# Reshaping a minibinder against SdhE

The target is the bacterial FAD assembly factor SdhE.

Target sequence: MNSSAPVTSSSPPPTGRDENEIVDPLAARRRRLHYRSWHRGTKEADILIGGFCDKHLADWGEAEIQWYEQLLEETDVDIMAWAIGTAPVPERYQGEIMSAMQALDYLSTP

Starting binder sequence: PLSEEEIIRLFKFMKEYAEAKPEMARSGDPRAIKVYALLEKVFSRLVGGEPDPEEAEKYRDDMRNEWREFKKALAQ

Structure prediction before any mutation:
Amino acid sequence: MNSSAPVTSSSPPPTGRDENEIVDPLAARRRRLHYRSWHRGTKEADILIGGFCDKHLADWGEAEIQWYEQLLEETDVDIMAWAIGTAPVPERYQGEIMSAMQALDYLSTP
Amino acid sequence: PLSEEEIIRLFKFMKEYAEAKPEMARSGDPRAIKVYALLEKVFSRLVGGEPDPEEAEKYRDDMRNEWREFKKALAQ
């Protein structure tokens, strides 16, 4: 039993421009959300949820990403009913992002 | 099975109908309320799975008729 390593990390950060900072710390979460949005398990849910994600995901900061991560834990029936307006939106999801999802303008046919 | 374009038109049709929901409540028109209830059932089947096998044939015929009406509305 040896391992009294006395060093705590108070050094300067690794290169401040390393790939971790340059890649955007939200990039992995965006990629996972994009995948999840297009792999809902039905064509209908993929189109609605994936289409919304494609239009808006790149513009979101951490708060919006966190909100969307929580939303995607809900059932597709509920998400789609809220987005289309056939069921009332729970108070915890009300706001500008949900209003954008309800606009359905990301589903425009040419 | 529906094409992507038909699905998008169905979503927009359902949204337009849902936006009229407050007017349906004020009017009290039972036909409008019934059509909305059928739209909810059709929507649930699109994303929720198949009904009880015993009811499936009757329900499928009703849904097929309502689906045809929605497709007519989408073609406009």

All structures and binding effects described here are computed predictions, not measurements.

## 1. K12T

K12T is predicted to underperform the starting design, which remains the current lead. In binder helix 1, K12 lies against target L107 and hydrogen-bonds to its backbone. Threonine is probably too short to do the same, though the variant has no reliable pose in which to check.

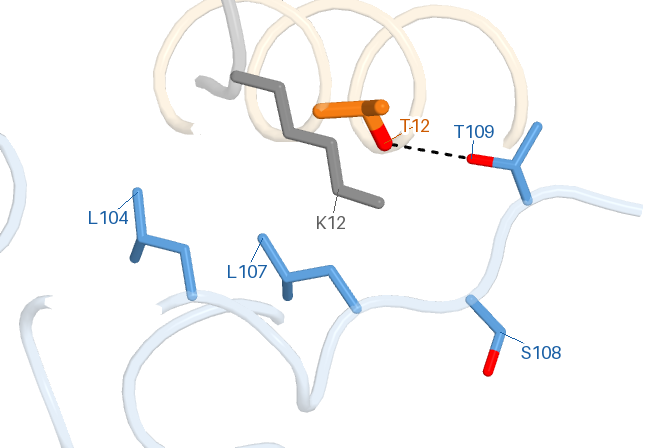
K12T near target L104, L107, S108 and T109, with the old side chain gray, the new one orange and target residues blue. Here and below, any dashes link polar atoms that lie close in one sampled model; the discussion ignores those that don't recur across predictions.

## 2. F11I

What F11I produces is essentially unaltered predicted binding, so it is not adopted. On helix 1, the smaller isoleucine keeps target L48, I84 and L107 but gives up E44 and M80. Elsewhere, binder E5 and I8 gain contacts while L2 and K15 lose some, and these shifts may balance out.

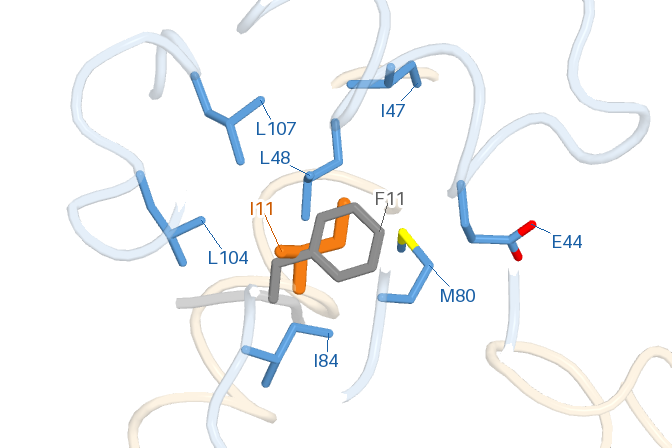
F11I among target E44, L48, M80, I84 and L107.

## 3. L74T

Introduce L74T and you get an improvement in predicted binding, and a new lead. Neither leucine nor the more polar threonine makes lasting contact with the target from this helix 4 position, so the contacts do not explain the gain.

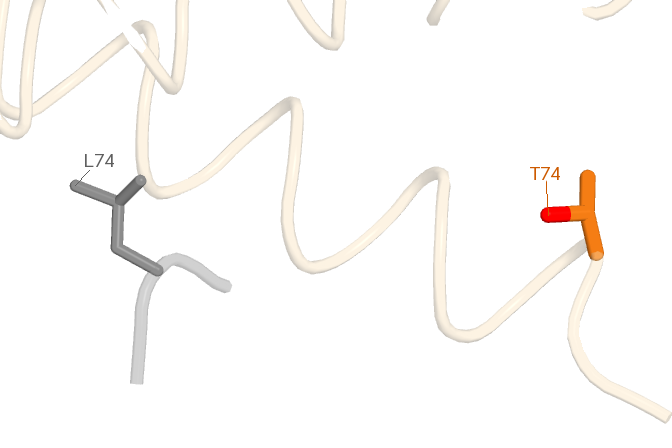
L74T, with the old binder laid onto the new pose and no target residue close enough to draw.

## 4. R9F

Set against the current lead, R9F falls short in the predictions and is dropped. Binder R9, in helix 1, only grazes target P110, yet the variant cannot be placed with confidence. Trading a charge for an oily ring may be unfavorable here, but so faint a contact explains little.

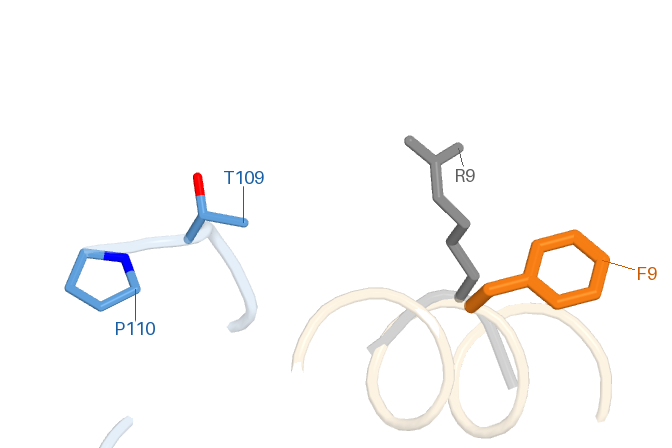
R9F beside target T109 and P110.

## 5. M14L + K15R + W67T

What M14L + K15R + W67T produces is far weaker predicted binding, and the lead stands. In the lead's helix 1, M14 brushes target I84 and K15 rests on target A103 and L104. Binder W67, in helix 4, has no stable target contact, though losing its large ring could disturb the fold. With no dependable pose, the damage cannot be assigned to any one change.

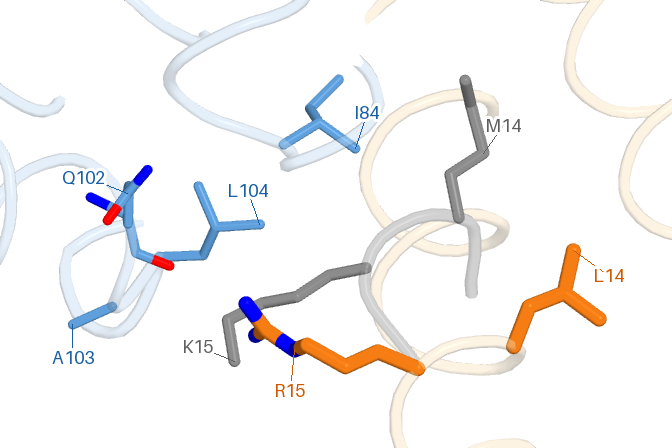
K15R and M14L laid onto the earlier design's pose, near target I84, Q102, A103 and L104.

## 6. L2R + K15E + F43N

Introduce L2R + K15E + F43N and you get a steep decline in predicted binding, so none is kept. In the lead, loop residue L2 makes a backbone hydrogen bond to target K43, K15 meets target A103 and L104, and F43 in helix 3 covers target M80, A81 and I84. The variant has no trustworthy pose. Polar asparagine seems a poor match for that nonpolar patch, but the other changes, including the charge reversal at 15, may contribute.

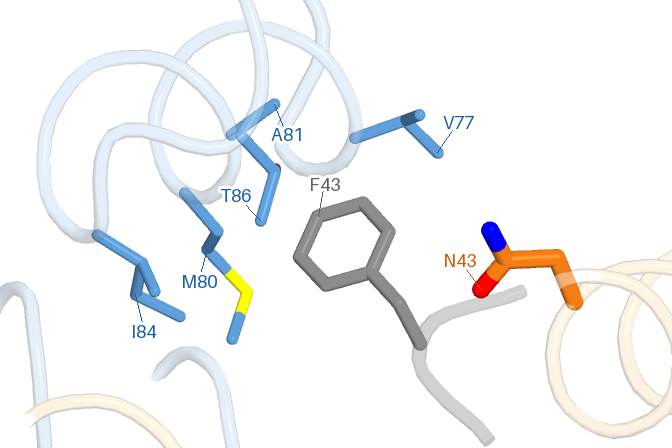
F43N laid onto the earlier design's pose, facing target V77, M80, A81, I84 and T86.

## 7. E5R + K15R + G48A

E5R + K15R + G48A is predicted to outperform the current lead by a wide margin, and replaces it. Binder R15 hydrogen-bonds to the backbones of target I84 and Q102 while lying against both and L104, a job suited to arginine's reach and multiple donors. Binder position 5 loses its contact with target P110, and position 48 stays off the interface, though alanine may steady helix 3. Binder K21 and F43 also pick up target T86. R15 offers the most visible explanation, but its share is not isolated.

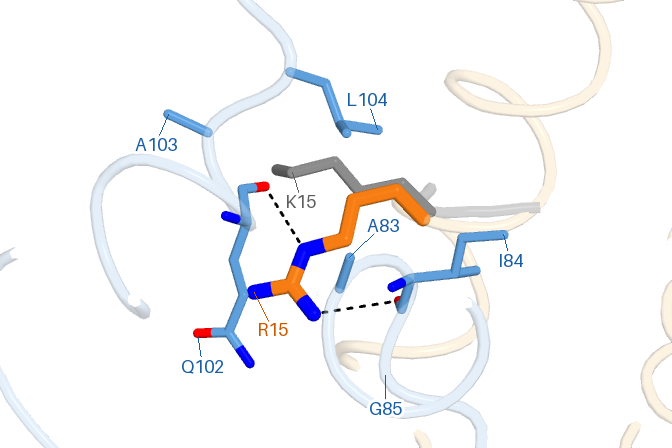
K15R near target I84, Q102, A103 and L104.

## 8. F11I + Y36R

What F11I + Y36R produces is tighter predicted binding, and both changes carry forward. Binder I11 keeps target I84 and L107 and adds L104, giving up E44, L48 and M80. In helix 3, position 36 loses a glancing touch on target T86, while F43 gains target V77. Since F11I alone was neutral earlier, the benefit may come from Y36R or from the altered background.

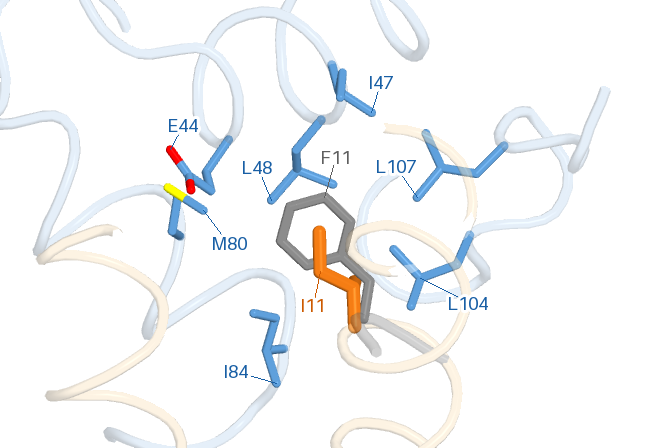
F11I among target E44, L48, M80, I84, L104 and L107.

## 9. I8M + M14L + R15P

Introduce I8M + M14L + R15P and predicted binding declines sharply, leaving the lead in place. All three positions are in helix 1, where the lead's I8 contacts target I47, L107 and T109, and its M14 contacts target I84. No credible pose emerges. Proline is a natural suspect, since it cannot make arginine's hydrogen bonds and tends to break helices, but it is not tested alone.

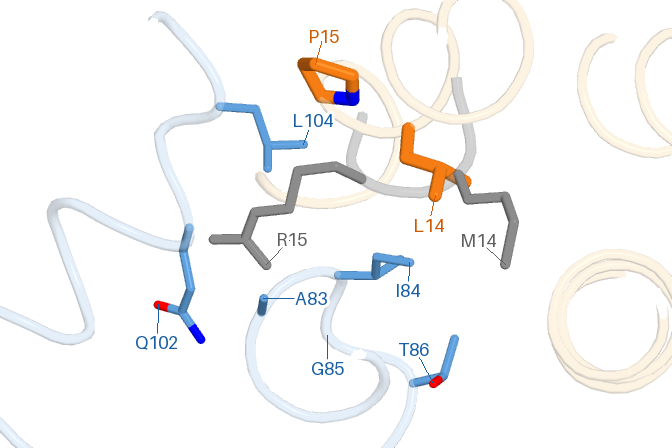
R15P and M14L laid onto the earlier design's pose, near target I84, Q102 and L104.

## 10. L2F + L46G

The predicted standing of L2F + L46G is far below the current lead, and it is discarded. Binder F2 preserves the backbone hydrogen bond to target K43, but G46 in helix 3 loses leucine's contact with target E44. The pose shifts, and binder F43 and R60 meet E44 instead, the latter through a salt bridge. Glycine plausibly costs both packing and helix stability, although L2F may also hurt.

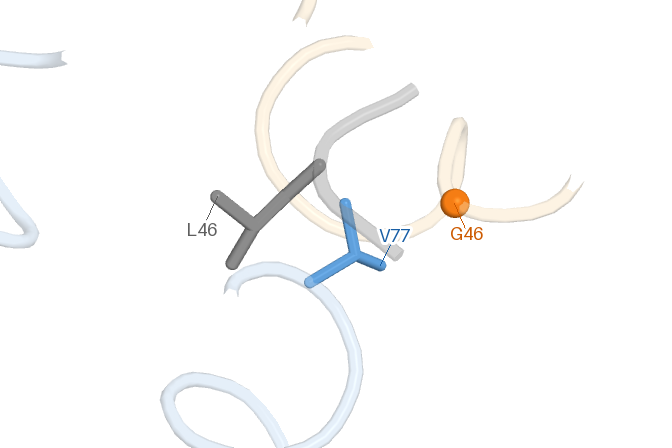
L46G near target V77, with the old binder laid onto the new pose.

## 11. R5E

What R5E produces is much weaker predicted binding, so arginine stays. Although it had no stable contact when introduced, binder R5 in helix 1 now lies against target T109 and P110. Glutamate loses both. P110 ends the target chain, so a positive side chain may suit its terminal carboxylate better than a negative one.

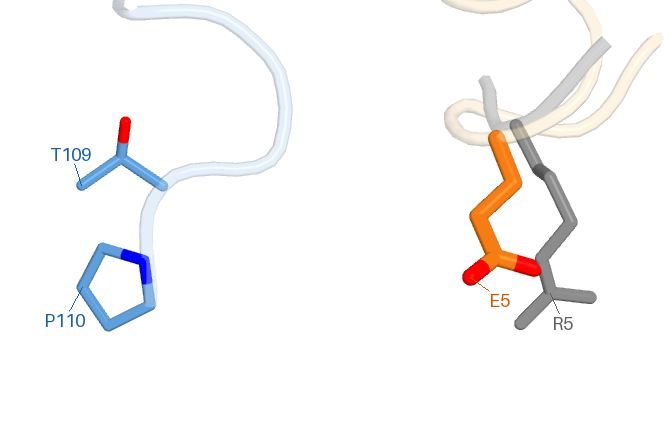
R5E beside target T109 and P110.

## 12. F43Y

Introduce F43Y and you get a large decline in predicted binding, so the lead is unchanged. Binder F43 spans target V77, M80, A81, I84 and T86. Tyrosine exchanges that packing for hydrogen bonds to T86 and the A81 backbone, while binder I11 and K12 lose target L104. The new bonds apparently cannot repay the lost nonpolar contact.

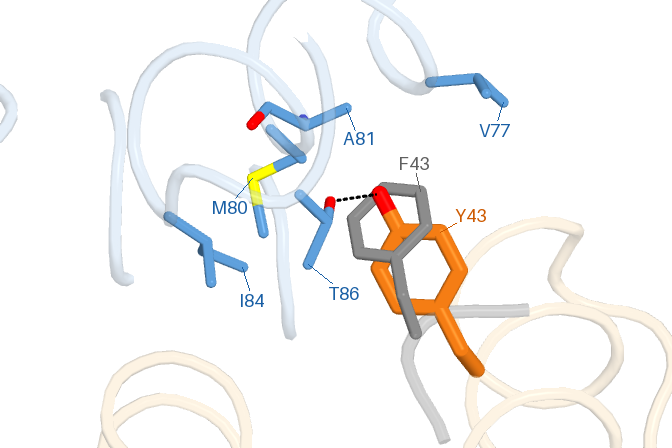
F43Y facing target V77, M80, A81, I84 and T86.

## 13. L2Y

L2Y is predicted to underperform the current lead and is set aside. The binder loop loses its backbone hydrogen bond to target K43, and tyrosine only skims K43 and E44. Phenylalanine kept that bond in variant 10, so ring size alone is unlikely to explain its loss.

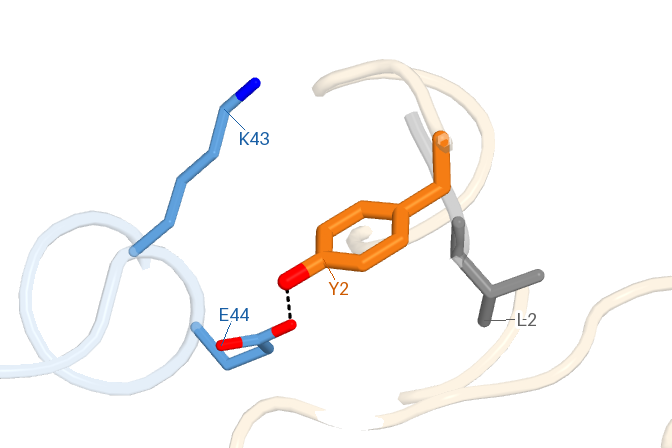
L2Y beside target K43 and E44.

## 14. L46V

What L46V produces is weaker predicted binding, and leucine is retained. Both side chains touch target E44, so the contacts offer no clear cause. Valine is shorter and branches close to the backbone, which may suit helix 3 less well.

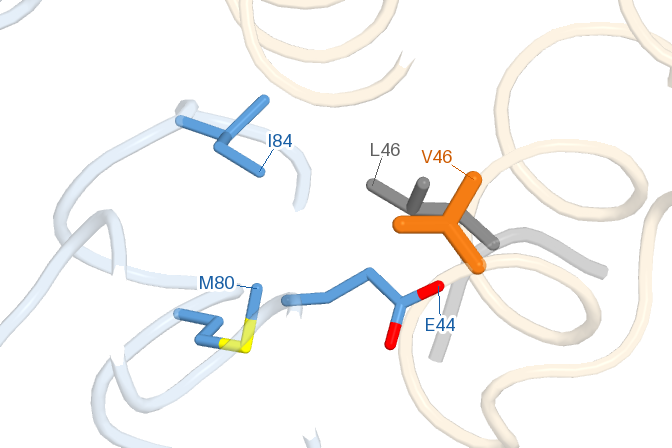
L46V near target E44, M80 and I84.

## 15. F43V

Introduce F43V and predicted binding drops steeply, so phenylalanine stays. Valine loses hold of the whole patch around target M80 and I84, and binder I11 and K12 again lose target L104. Together with asparagine and tyrosine, this suggests that the site needs a side chain that is both large and wholly nonpolar.

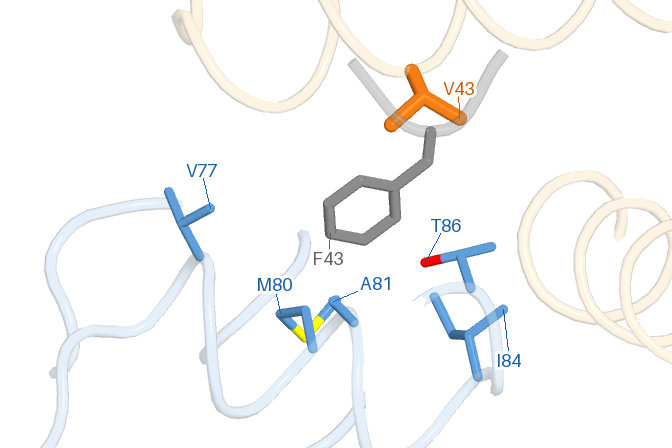
F43V facing target V77, M80, A81, I84 and T86.

## 16. V42A

V42A outperforms the current lead in the predictions and takes its place. Neither side chain has a persistent target contact, so the interface gives no direct explanation. Alanine favors helices and might stabilize helix 3 next to binder F43.

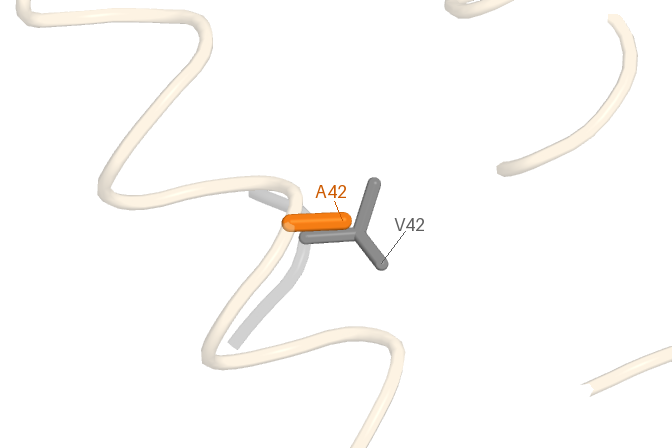
V42A, with no target residue close enough to draw.

## 17. P22S

What P22S produces is about the same predicted binding, and it is not adopted. This helix 2 position stays off the interface with either residue. Binder I11, L46 and P51 gain contacts with target L107, M80 and E44, respectively, without evident benefit.

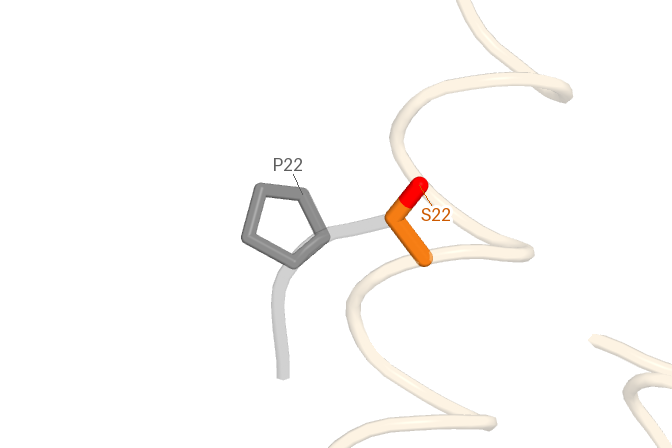
P22S, with the old binder laid onto the new pose and no target residue near enough to draw.

## What SdhE wants from a binder

The best design is variant 16, predicted to bind far better than the start. It carries E5R + F11I + K15R + Y36R + V42A + G48A + L74T, and its interface is modelled with confidence.

Final sequence: PLSEREIIRLIKFMREYAEAKPEMARSGDPRAIKVRALLEKAFSRLVAGEPDPEEAEKYRDDMRNEWREFKKATAQ

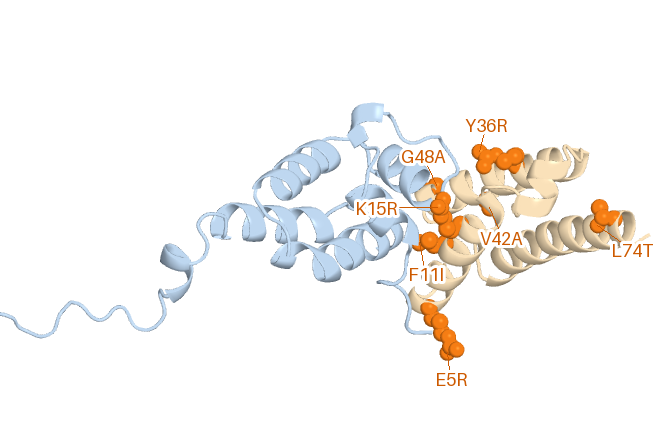
The final complex, with the target pale blue, the binder pale orange and side chains that differ from the start as orange spheres.

The predictions favor a nonpolar face built from binder helices 1 and 3. On helix 3, they favor phenylalanine at 43 over the patch around target M80 and I84, and leucine at 46 against target E44, with binder V47 alongside. On helix 1, I7, I8, I11 and M14 together cover target I47, I84, L104 and L107, and position 11 also accepts phenylalanine in the starting design.

Around that face, they favor long, positively charged side chains. In the final model, binder K12 hydrogen-bonds to the target backbone at L107, R15 at I84 and Q102, and R36 at T86, though neither arginine is tested alone. Arginine is also strongly preferred to glutamate at binder position 5, and leucine at 2 preserves the backbone bond to target K43. Away from the interface, binder A42 and T74 each improve predicted binding.

The predictions argue against shrinking binder position 43 or making it more polar, shortening 12 or 46, and placing tyrosine at 2 or phenylalanine at 9. Proline at 15 and glycine at 46 also look unfavorable, although each appears only alongside other changes.